Substitutions in an antibody Fv against dynein light chain roadblock

A lone phenylalanine was the only aromatic residue in the site on dynein light chain roadblock that this antibody Fv faced. It sat on a helix bearing a lysine and an arginine, which led into a loop rich in acidic residues. All structures and outcomes here were computed rather than measured.

Target sequence: MSSEVEETLKRIQSHRGVKGVLILNNDGIPIRSNLSQEDTDTYSALISQLSFKANGIVRTLDEADSLTFLRLRSTKHEIMVAPDKDYILIVIQNPHSK

Starting Fv: VH: QVQLVQSGAEVKKPGSSVKVSCKASGGTSKIDGIHWVRQAPGQGLEWMGEIRALLGKIDYNQRFKGRVTITADESTSTAYMELSSLRSEDTAVYYCARLYYDLVEGYQSIWGQGTLVTVSS VL: DIVMTQTPLSLSVTPGQPASISCRSSQSLTMNFGINYLHWYLQKPGQSPQLLIYEASNRASGVPDRFSGSGSGTDFTLKISRVEAEDVGVYYCMQRLSGPLTFGQGTKLEIK

Predicted structure:
């Protein structure tokens, strides 16, 4: 894990609404997590599969395209997914609404 | 299974133009994501352009300097490539190909049989 | 334009022996999720190109498992574990990351 990734994780974890941060490799396997083991397993499995399908949808619309960002907002959570060429960054936070 | 069937071989004089057709048969009737690629005798493959009819977009290889026109007719499931101001170096086999992504099968590539265009004086 | 460079340009292989073809791009073809926008085609004598390997490492439907692809970034390899007579033809790598789509020069495979 590079020092650049460590610095990015520190910045993200310091934001007040952030409930957790998870980094996956491109196979959906957790590399870094500040969640419980159970939550890590659950989010990695569910969000990786969703992200792969979302990328598939983008490519079905334009085969040369790729997903760069995905945001899910529910009544209790906001989940942001930022894929990269090497990793998938997942941030779980409180929604801004009260 | 979808097939791409191209129009027959043509012999043309320099300065004229040629229009090659590419008809989708079997499977779906939509003609979308069609690329045109040519191959001069003994040479490699050269991309000419793409039509994305569903997106209303056409992209051309600028190497042809506006000599290529790509169109599609959805009612007949046929794409066309017209090359104008023909030169002897335009002698080649012209292919159409459908390049697309399938949610289950992944990347797909279907090619027509090729159309020989010979430019001679 | 992204330049694609294949080596070697010609191969002569004894039947049953392995073959390896290299493809190098002038810029990285790796995008999000680690997907490589690099495809391999085989053009058999007198035929249209046919898809062999897509996204660097995935065999297209109907392609024998003696064909494999690997690589990422700018360096990619196609391997044939045991060459057969039906494998003769010209092999092309192609990038689909950005227009214009570009092909390698081709590698002609022959049986000696």
């Amino acid at each position: 894990m590079s020092s650049e990734v460590e610095e990015t994780l520190k910045r993200i974890q310091s934001h007040r609404g952030v409930k957790g941060v998870l980094i996956l490799n491109n196979d959906g396997i957790p590399i870094r997590s500040n969640l419980s083991q159970e939550d890590t397993d659950t989010y990695s499995a569910l969000i990786s599969q969703l992200s792969f399908k979302a990328n598939g949808i983008v490519r079905t619309l334009d085969e040369a395209d790729s997903l760069t960002f995905l945001r899910l907002r529910s009544t209790k959570h906001e989940i942001m997914v930022a894929p990269d060429k090497d990793y998938i960054l997942i941030v779980i936070q409180n929604p801004h609404s009260k | 299974q979808v097939q791409l069937v191209q129009s027959g071989a043509e012999v043309k004089k320099p300065g004229s133009s040629v229009k090659v057709s590419c008809k989708a048969s079997g499977g779906t009737s939509k003609i979308d994501g069609i690329h045109w690629v040519r191959q001069a005798p003994g040479q490699g493959l050269e991309w000419m352009g793409e039509i994305r009819a569903l997106l209303g977009k056409i992209d051309y290889n600028q190497r042809f300097k506006g000599r290529v026109t790509i169109t599609a007719d959805e009612s007949t499931s046929t794409a066309y490539m017209e090359l104008s101001s023909l030169r002897s170096e335009d002698t080649a086999v012209y292919y159409c190909a459908r390049l697309y992504y399938d949610l289950v099968e992944g990347y797909q590539s279907i090619w027509g049989q090729g159309t020989l265009v010979t430019v001679s004086s | 334009d992204i330049v694609m460079t294949q080596t070697p340009l010609s191969l002569s292989v004894t039947p049953g022996q392995p073959a390896s073809i290299s493809c190098r791009s002038s810029q990285s073809l790796t995008m999000n999720f680690g997907i490589n926008y690099l495809h391999w085609y085989l053009q058999k004598p007198g035929q249209s190109p046919q898809l062999l390997i897509y996204e660097a490492s995935n065999r297209a439907s109907g392609v024998p498992d003696r064909f494999s692809g690997s690589g990422s970034g700018t360096d990619f390899t196609l391997k044939i574990s045991r060459v057969e007579a039906e494998d003769v033809g010209v092999y092309y790598c192609m990038q689909r990351l950005s227009g214009p789509l570009t092909f390698g020069q081709g590698t002609k495979l022959e049986i000696k």

Numbering runs sequentially along each chain, and binder residues are marked heavy or light. At the start, light F33 in CDR-L1 nestled among target S51, F52, N55, L67, P83 and I88, while light N32 and G34 hydrogen-bonded to the target backbone. Heavy R52, light R96 and light E55 formed salt bridges with target D62, E63 and R59, respectively, and heavy Y101 and L103 lay against the helix. Each design was made from, and compared with, the best so far, called the incumbent.

1. Light T30->E made no appreciable difference to predicted complex formation. The CDR-L1 threonine had only grazed target K85. The glutamate packed against that lysine but also brought its negative charge near target D86. Elsewhere, light R96 gained contact with target A64, and heavy R52 lost its hydrogen bond to the target L61 backbone. These effects may have cancelled, and the starting design remained the incumbent.

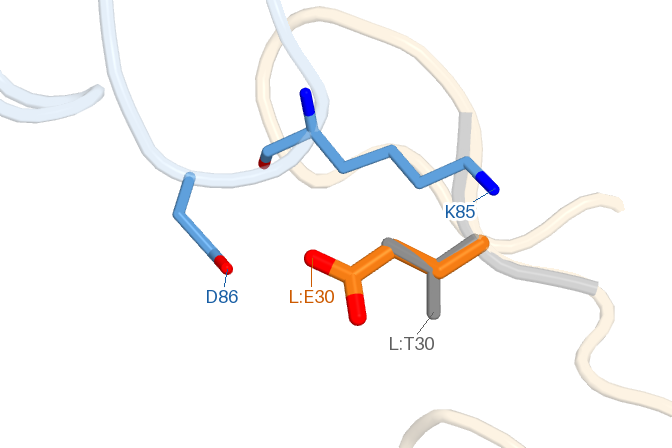
Light T30->E beside target K85 and D86, with the old side chain gray, the new one orange and target residues blue. These views use one predicted model apiece and draw its polar contacts as dashes; a bond that most other predictions lack is treated as absent in the text.

2. With light G34->Q + light Y37->T, predicted binding went down. In CDR-L1, the glycine had shared a backbone hydrogen bond with target K85, while the tyrosine had rested on target A64 and bonded to the target D65 backbone. The variant could not be placed reliably and was dropped. Crowding at the glycine position or loss of the ring could have been responsible.

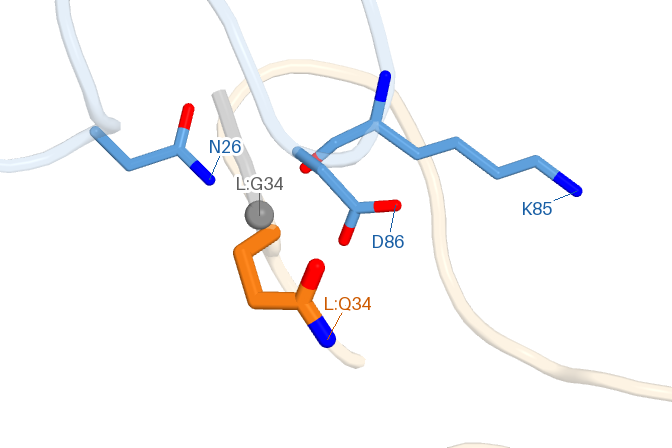
Light G34->Q with target N26, K85 and D86.

3. In the presence of light G34->D alone, modelled binding appeared greatly diminished, and the incumbent stood. No dependable pose emerged to show what became of the backbone bond to target K85. Glycine fits tight spaces and permits backbone angles that other residues resist, so this turn may have needed it. A carboxylate near target D84 and D86 could have added repulsion.

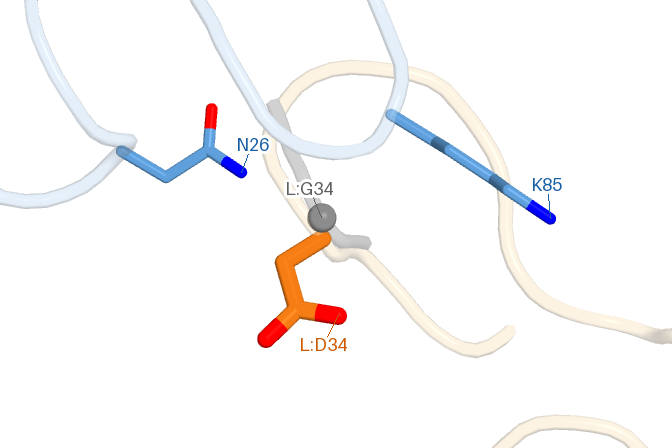
Light G34->D with target N26 and K85.

4. Following heavy Y101->E + light F33->W + light R96->H, the Fv was predicted to bind far less tightly. Heavy Y101 had covered target G56, R59 and E63, light F33 had filled the pocket beside target F52, and light R96 in CDR-L3 had paired with target E63. The discarded variant had no trustworthy pose. An oversized ring was one possible cause, and another was a less favorable balance of charge around target E63.

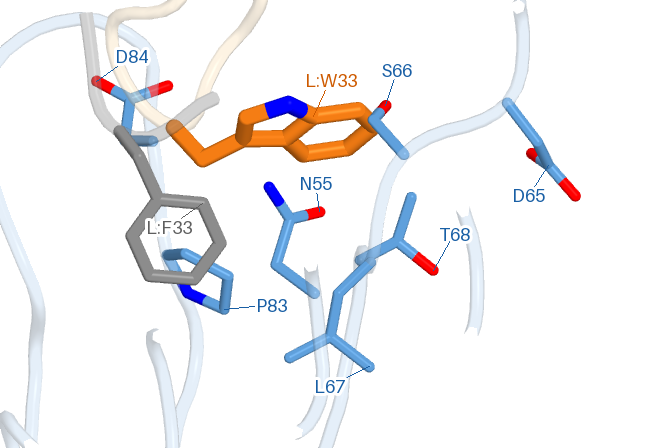
Light F33->W, laid onto the incumbent's pose, among target N55, L67, P83 and D84.

5. The heavy Y107->H + light N32->F + light G34->Q variant's computed engagement with the target faded sharply, and it was set aside. Heavy Y107 in CDR-H3 had merely brushed target R59 and E63, whereas light N32 had hydrogen-bonded to the backbone of target L67 and P83. A phenylalanine side chain cannot make those bonds, and the glycine beside target K85 was again replaced. No reliable pose was found, and the three effects could not be separated.

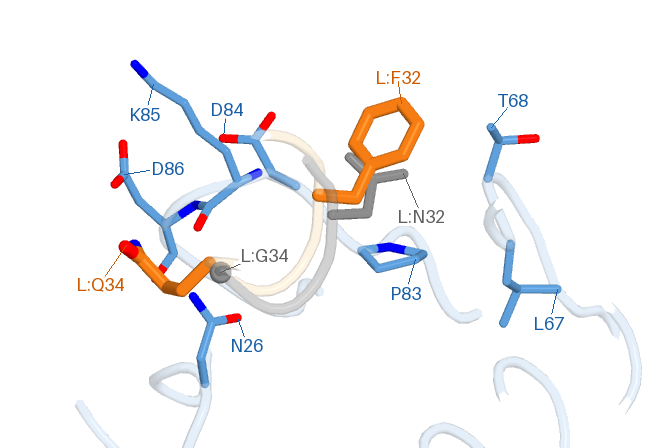
Light N32->F + light G34->Q, overlaid on the incumbent's pose, near target L67, P83, D84 and K85.

6. Light F33->I brought a large loss in predicted complex formation and was not kept. This substitution isolated the residue that had touched target S51, F52, N55, L67, P83 and I88 and shared a backbone bond with target D84. Although the new contacts were uncertain, hydrophobicity alone seemed insufficient. The shorter, branched isoleucine probably could not fill a space suited to a flat ring.

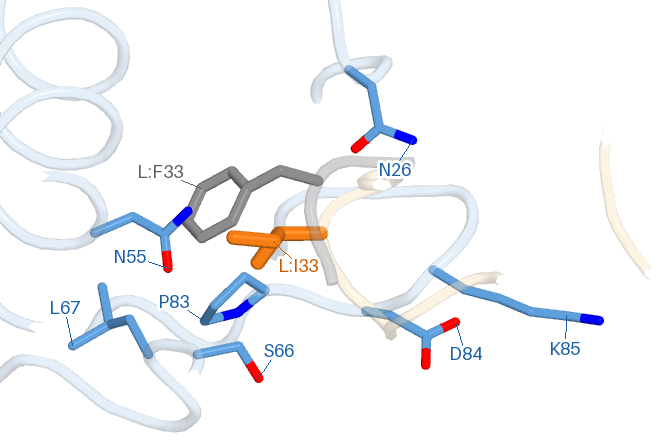
Light F33->I, laid onto the incumbent's pose, with target N55, L67, P83 and D84.

7. When heavy L103->E was made, predicted binding went up. The leucine in CDR-H3 had leaned on target G56, and the glutamate instead formed a salt bridge with target K53, about one helical turn away. The gain plausibly came from giving that positive side chain a partner. This design became the incumbent.

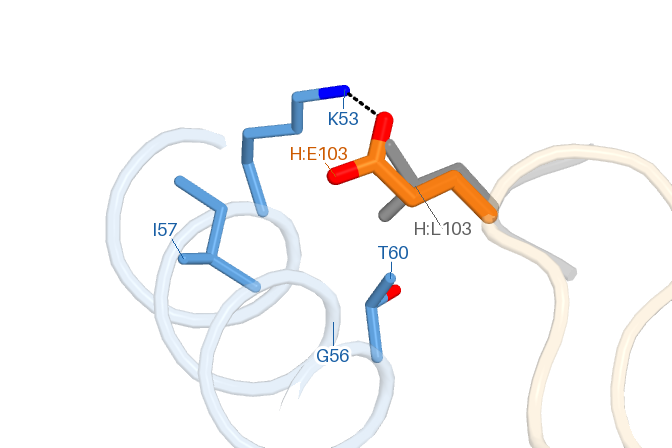
Heavy L103->E with target K53, G56, I57 and T60.

8. With heavy R52->Y + light R96->N present, modelled binding appeared much weaker, so both arginines stayed. Heavy R52 in CDR-H2 had bonded to the target L61 backbone and lain against target D62, while light R96 had formed a salt bridge with target E63. The variant yielded no credible pose. Removing two positive charges opposite an acidic loop was a likely cause, though neither substitution was tested alone.

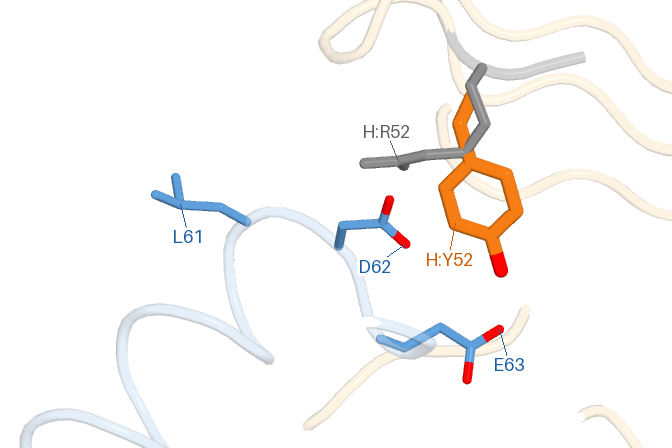
Heavy R52->Y, overlaid on the incumbent's pose, beside target L61, D62 and E63.

9. After heavy Y101->N + heavy E103->R, the Fv was expected to bind far less tightly, and the incumbent held. The tyrosine had spread over target G56, R59 and E63, and the glutamate had paired with target K53. The new arrangement could not be modelled with confidence, but asparagine offered less packing surface, and arginine would presumably have repelled the lysine.

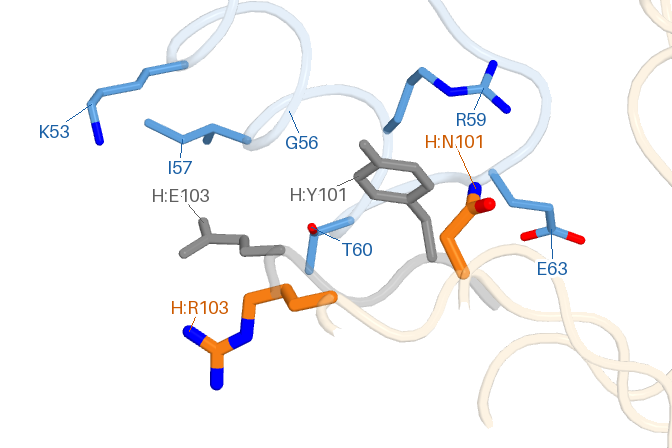
Heavy Y101->N + heavy E103->R with target K53, G56, R59 and E63.

10. The heavy L99->F variant's predicted engagement remained about steady. Leucine and phenylalanine alike only skimmed target E63 from this CDR-H3 position, so the ring added little direct contact. Heavy E103 gained packing against target G56 and a hydrogen bond to the target I57 backbone, without evident benefit. The incumbent was retained.

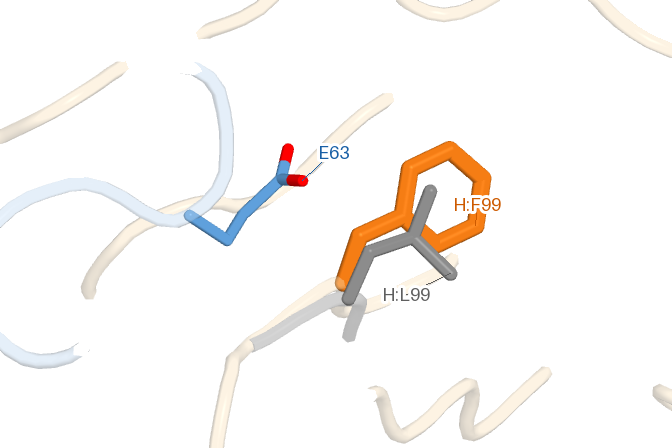
Heavy L99->F beside target E63.

11. Heavy D32->R had essentially no consequence for computed complex formation and was not carried forward. Neither residue at this CDR-H1 position kept a lasting contact with the target, which probably explained why even a charge reversal was tolerated.

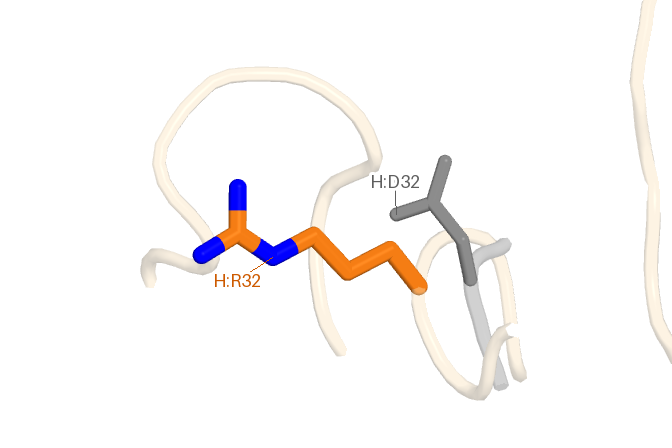
Heavy D32->R, with no target residue close enough to be drawn.

12. With heavy Y100->F + light M31->K + light Y37->F, predicted binding rose. Heavy F100 grazed target E63 as the tyrosine had, and light K31 stayed in faint contact with target S66 and K85, though no longer with target D84. The clearest change was at light 37, which gave up its hydrogen bond to the target D65 backbone and packed against target R59 as well as A64. An aromatic ring can sit favorably against arginine, but no variant isolated this effect. All three substitutions entered the new incumbent.

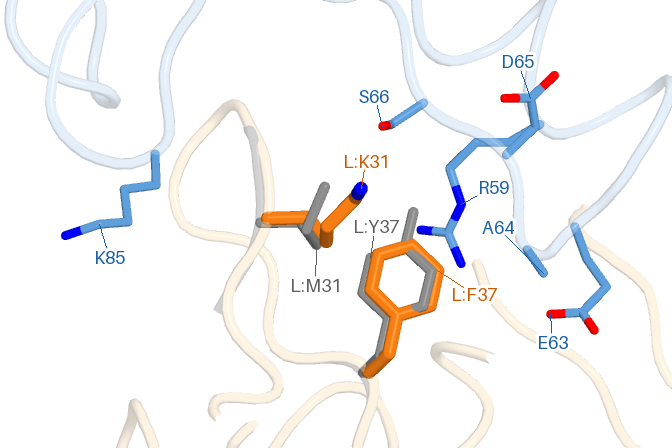
Light Y37->F + light M31->K with target R59, A64, D65, S66 and K85.

13. In the presence of heavy Y101->Q + heavy E103->R + light F33->E, modelled binding appeared severely diminished. These substitutions removed the ring lying on target R59 and E63, reversed the charge facing target K53, and offered a carboxylate to the largely nonpolar pocket around target F52, L67 and I88. Any of them might have been costly. The variant had no convincing pose and was discarded.

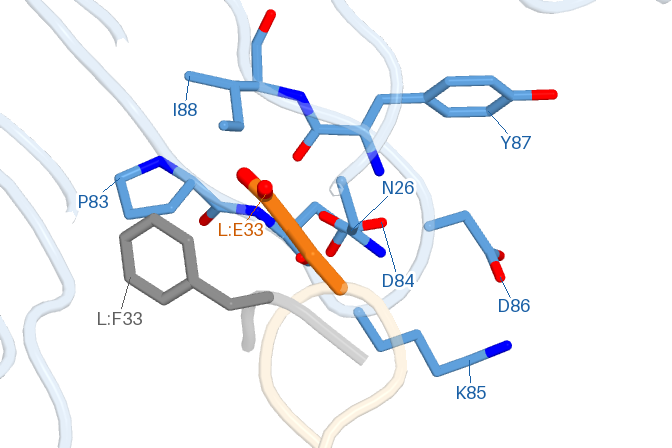
Light F33->E, laid onto the incumbent's pose, near target P83, D84, K85 and I88.

14. Following heavy K57->R + heavy L99->F + heavy V104->D, the Fv was predicted to bind about as tightly as the incumbent, which stayed. Heavy R57 in CDR-H2 formed a salt bridge with target D62, where the lysine had made no steady contact, and heavy F99 now packed against target E63. Heavy 104 remained unengaged, while heavy L55 lost its contact with target D62. The added contacts thus brought no clear net gain.

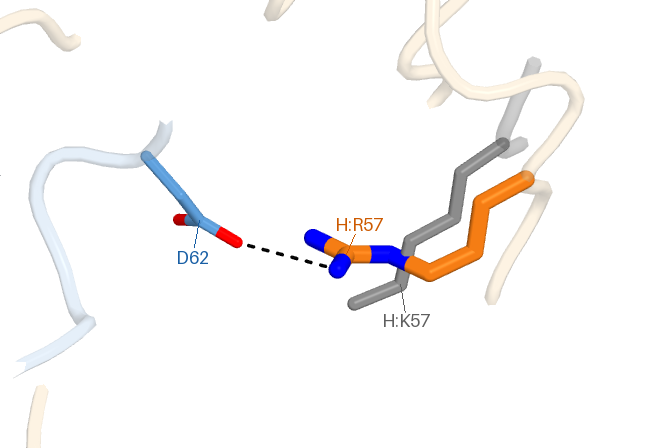
Heavy K57->R beside target D62.

15. The heavy L55->F + heavy F100->L + light N32->S variant's computed engagement faded, and it was dropped. Heavy L55 in CDR-H2 had rested on target D62, but the phenylalanine only brushed target L61. Heavy 100 still skimmed target E63. Light S32 kept the hydrogen bond to the target L67 backbone and the packing against target P83, but lost the bond to that proline's backbone and the contact with target D84. Serine may have been too short to bridge both backbone groups, although the heavy substitutions could also have contributed.

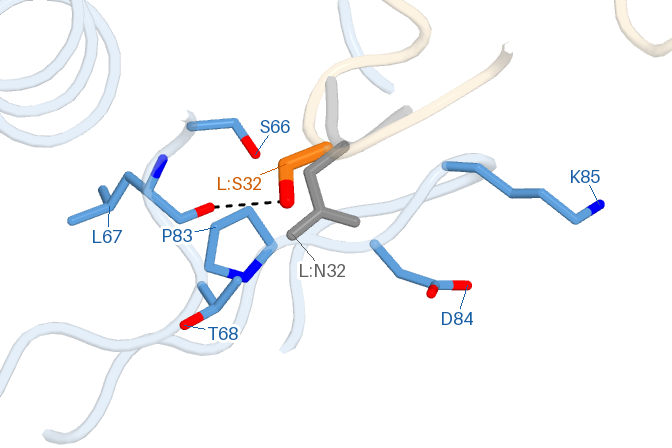
Light N32->S with target L67, P83 and D84.

16. Heavy L99->F + light L97->S produced a gain in predicted complex formation, and both were kept. The phenylalanine packed against target E63, which the leucine had only grazed, while light 97 in CDR-L3 made no steady contact before or after. Light K31 gained a hydrogen bond to the target A64 backbone, but heavy L55 and light R96 lost packing against target D62 and E63, respectively. Designs 10 and 14 had carried heavy F99 without improving, so the serine may have helped indirectly. The contacts did not settle the cause.

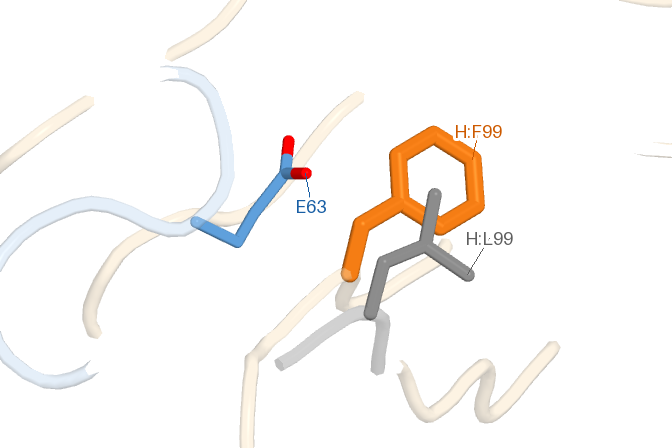
Heavy L99->F with target E63.

Design 16 was the best overall, with a confidently modelled interface and far better predicted binding than the start. It carried heavy L99->F + Y100->F + L103->E and light M31->K + Y37->F + L97->S.

Final Fv: VH: QVQLVQSGAEVKKPGSSVKVSCKASGGTSKIDGIHWVRQAPGQGLEWMGEIRALLGKIDYNQRFKGRVTITADESTSTAYMELSSLRSEDTAVYYCARFFYDEVEGYQSIWGQGTLVTVSS VL: DIVMTQTPLSLSVTPGQPASISCRSSQSLTKNFGINFLHWYLQKPGQSPQLLIYEASNRASGVPDRFSGSGSGTDFTLKISRVEAEDVGVYYCMQRSSGPLTFGQGTKLEIK

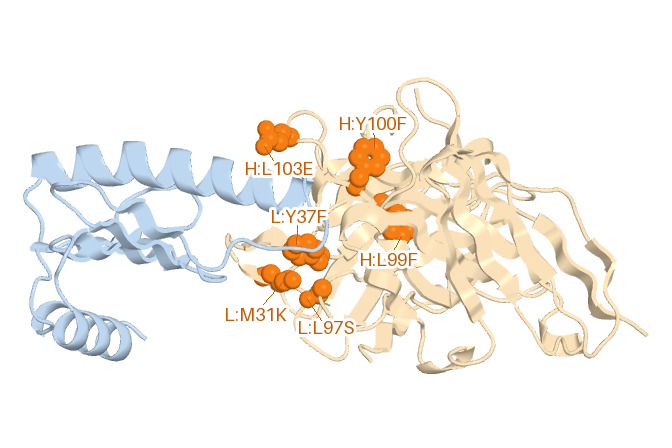
The whole final complex, with the target pale blue, the binder pale orange and side chains that differ from the start as orange spheres.

Against this target, the predictions favored a closely fitted CDR-L1: phenylalanine at light 33 for the pocket beside target F52, glycine at light 34 against the target K85 backbone, and probably asparagine at light 32 to bridge the backbone of target L67 and P83. They also favored matched charges. Glutamate at heavy 103, facing target K53, had the most direct support. The arginines at heavy 52 and light 96, facing target D62 and E63, were changed only in combinations, and light E55, facing target R59, was never varied. Aromatic rings at heavy 99, 101 and 107 and light 37 completed the packing around target R59, E63 and A64, though their individual worth remained uncertain.

The predictions argued most directly against isoleucine at light 33 and aspartate at light 34. They also disfavored combinations that removed the heavy Y101 ring, set a positive charge opposite target K53, or stripped the arginines from beside the target's acidic loop.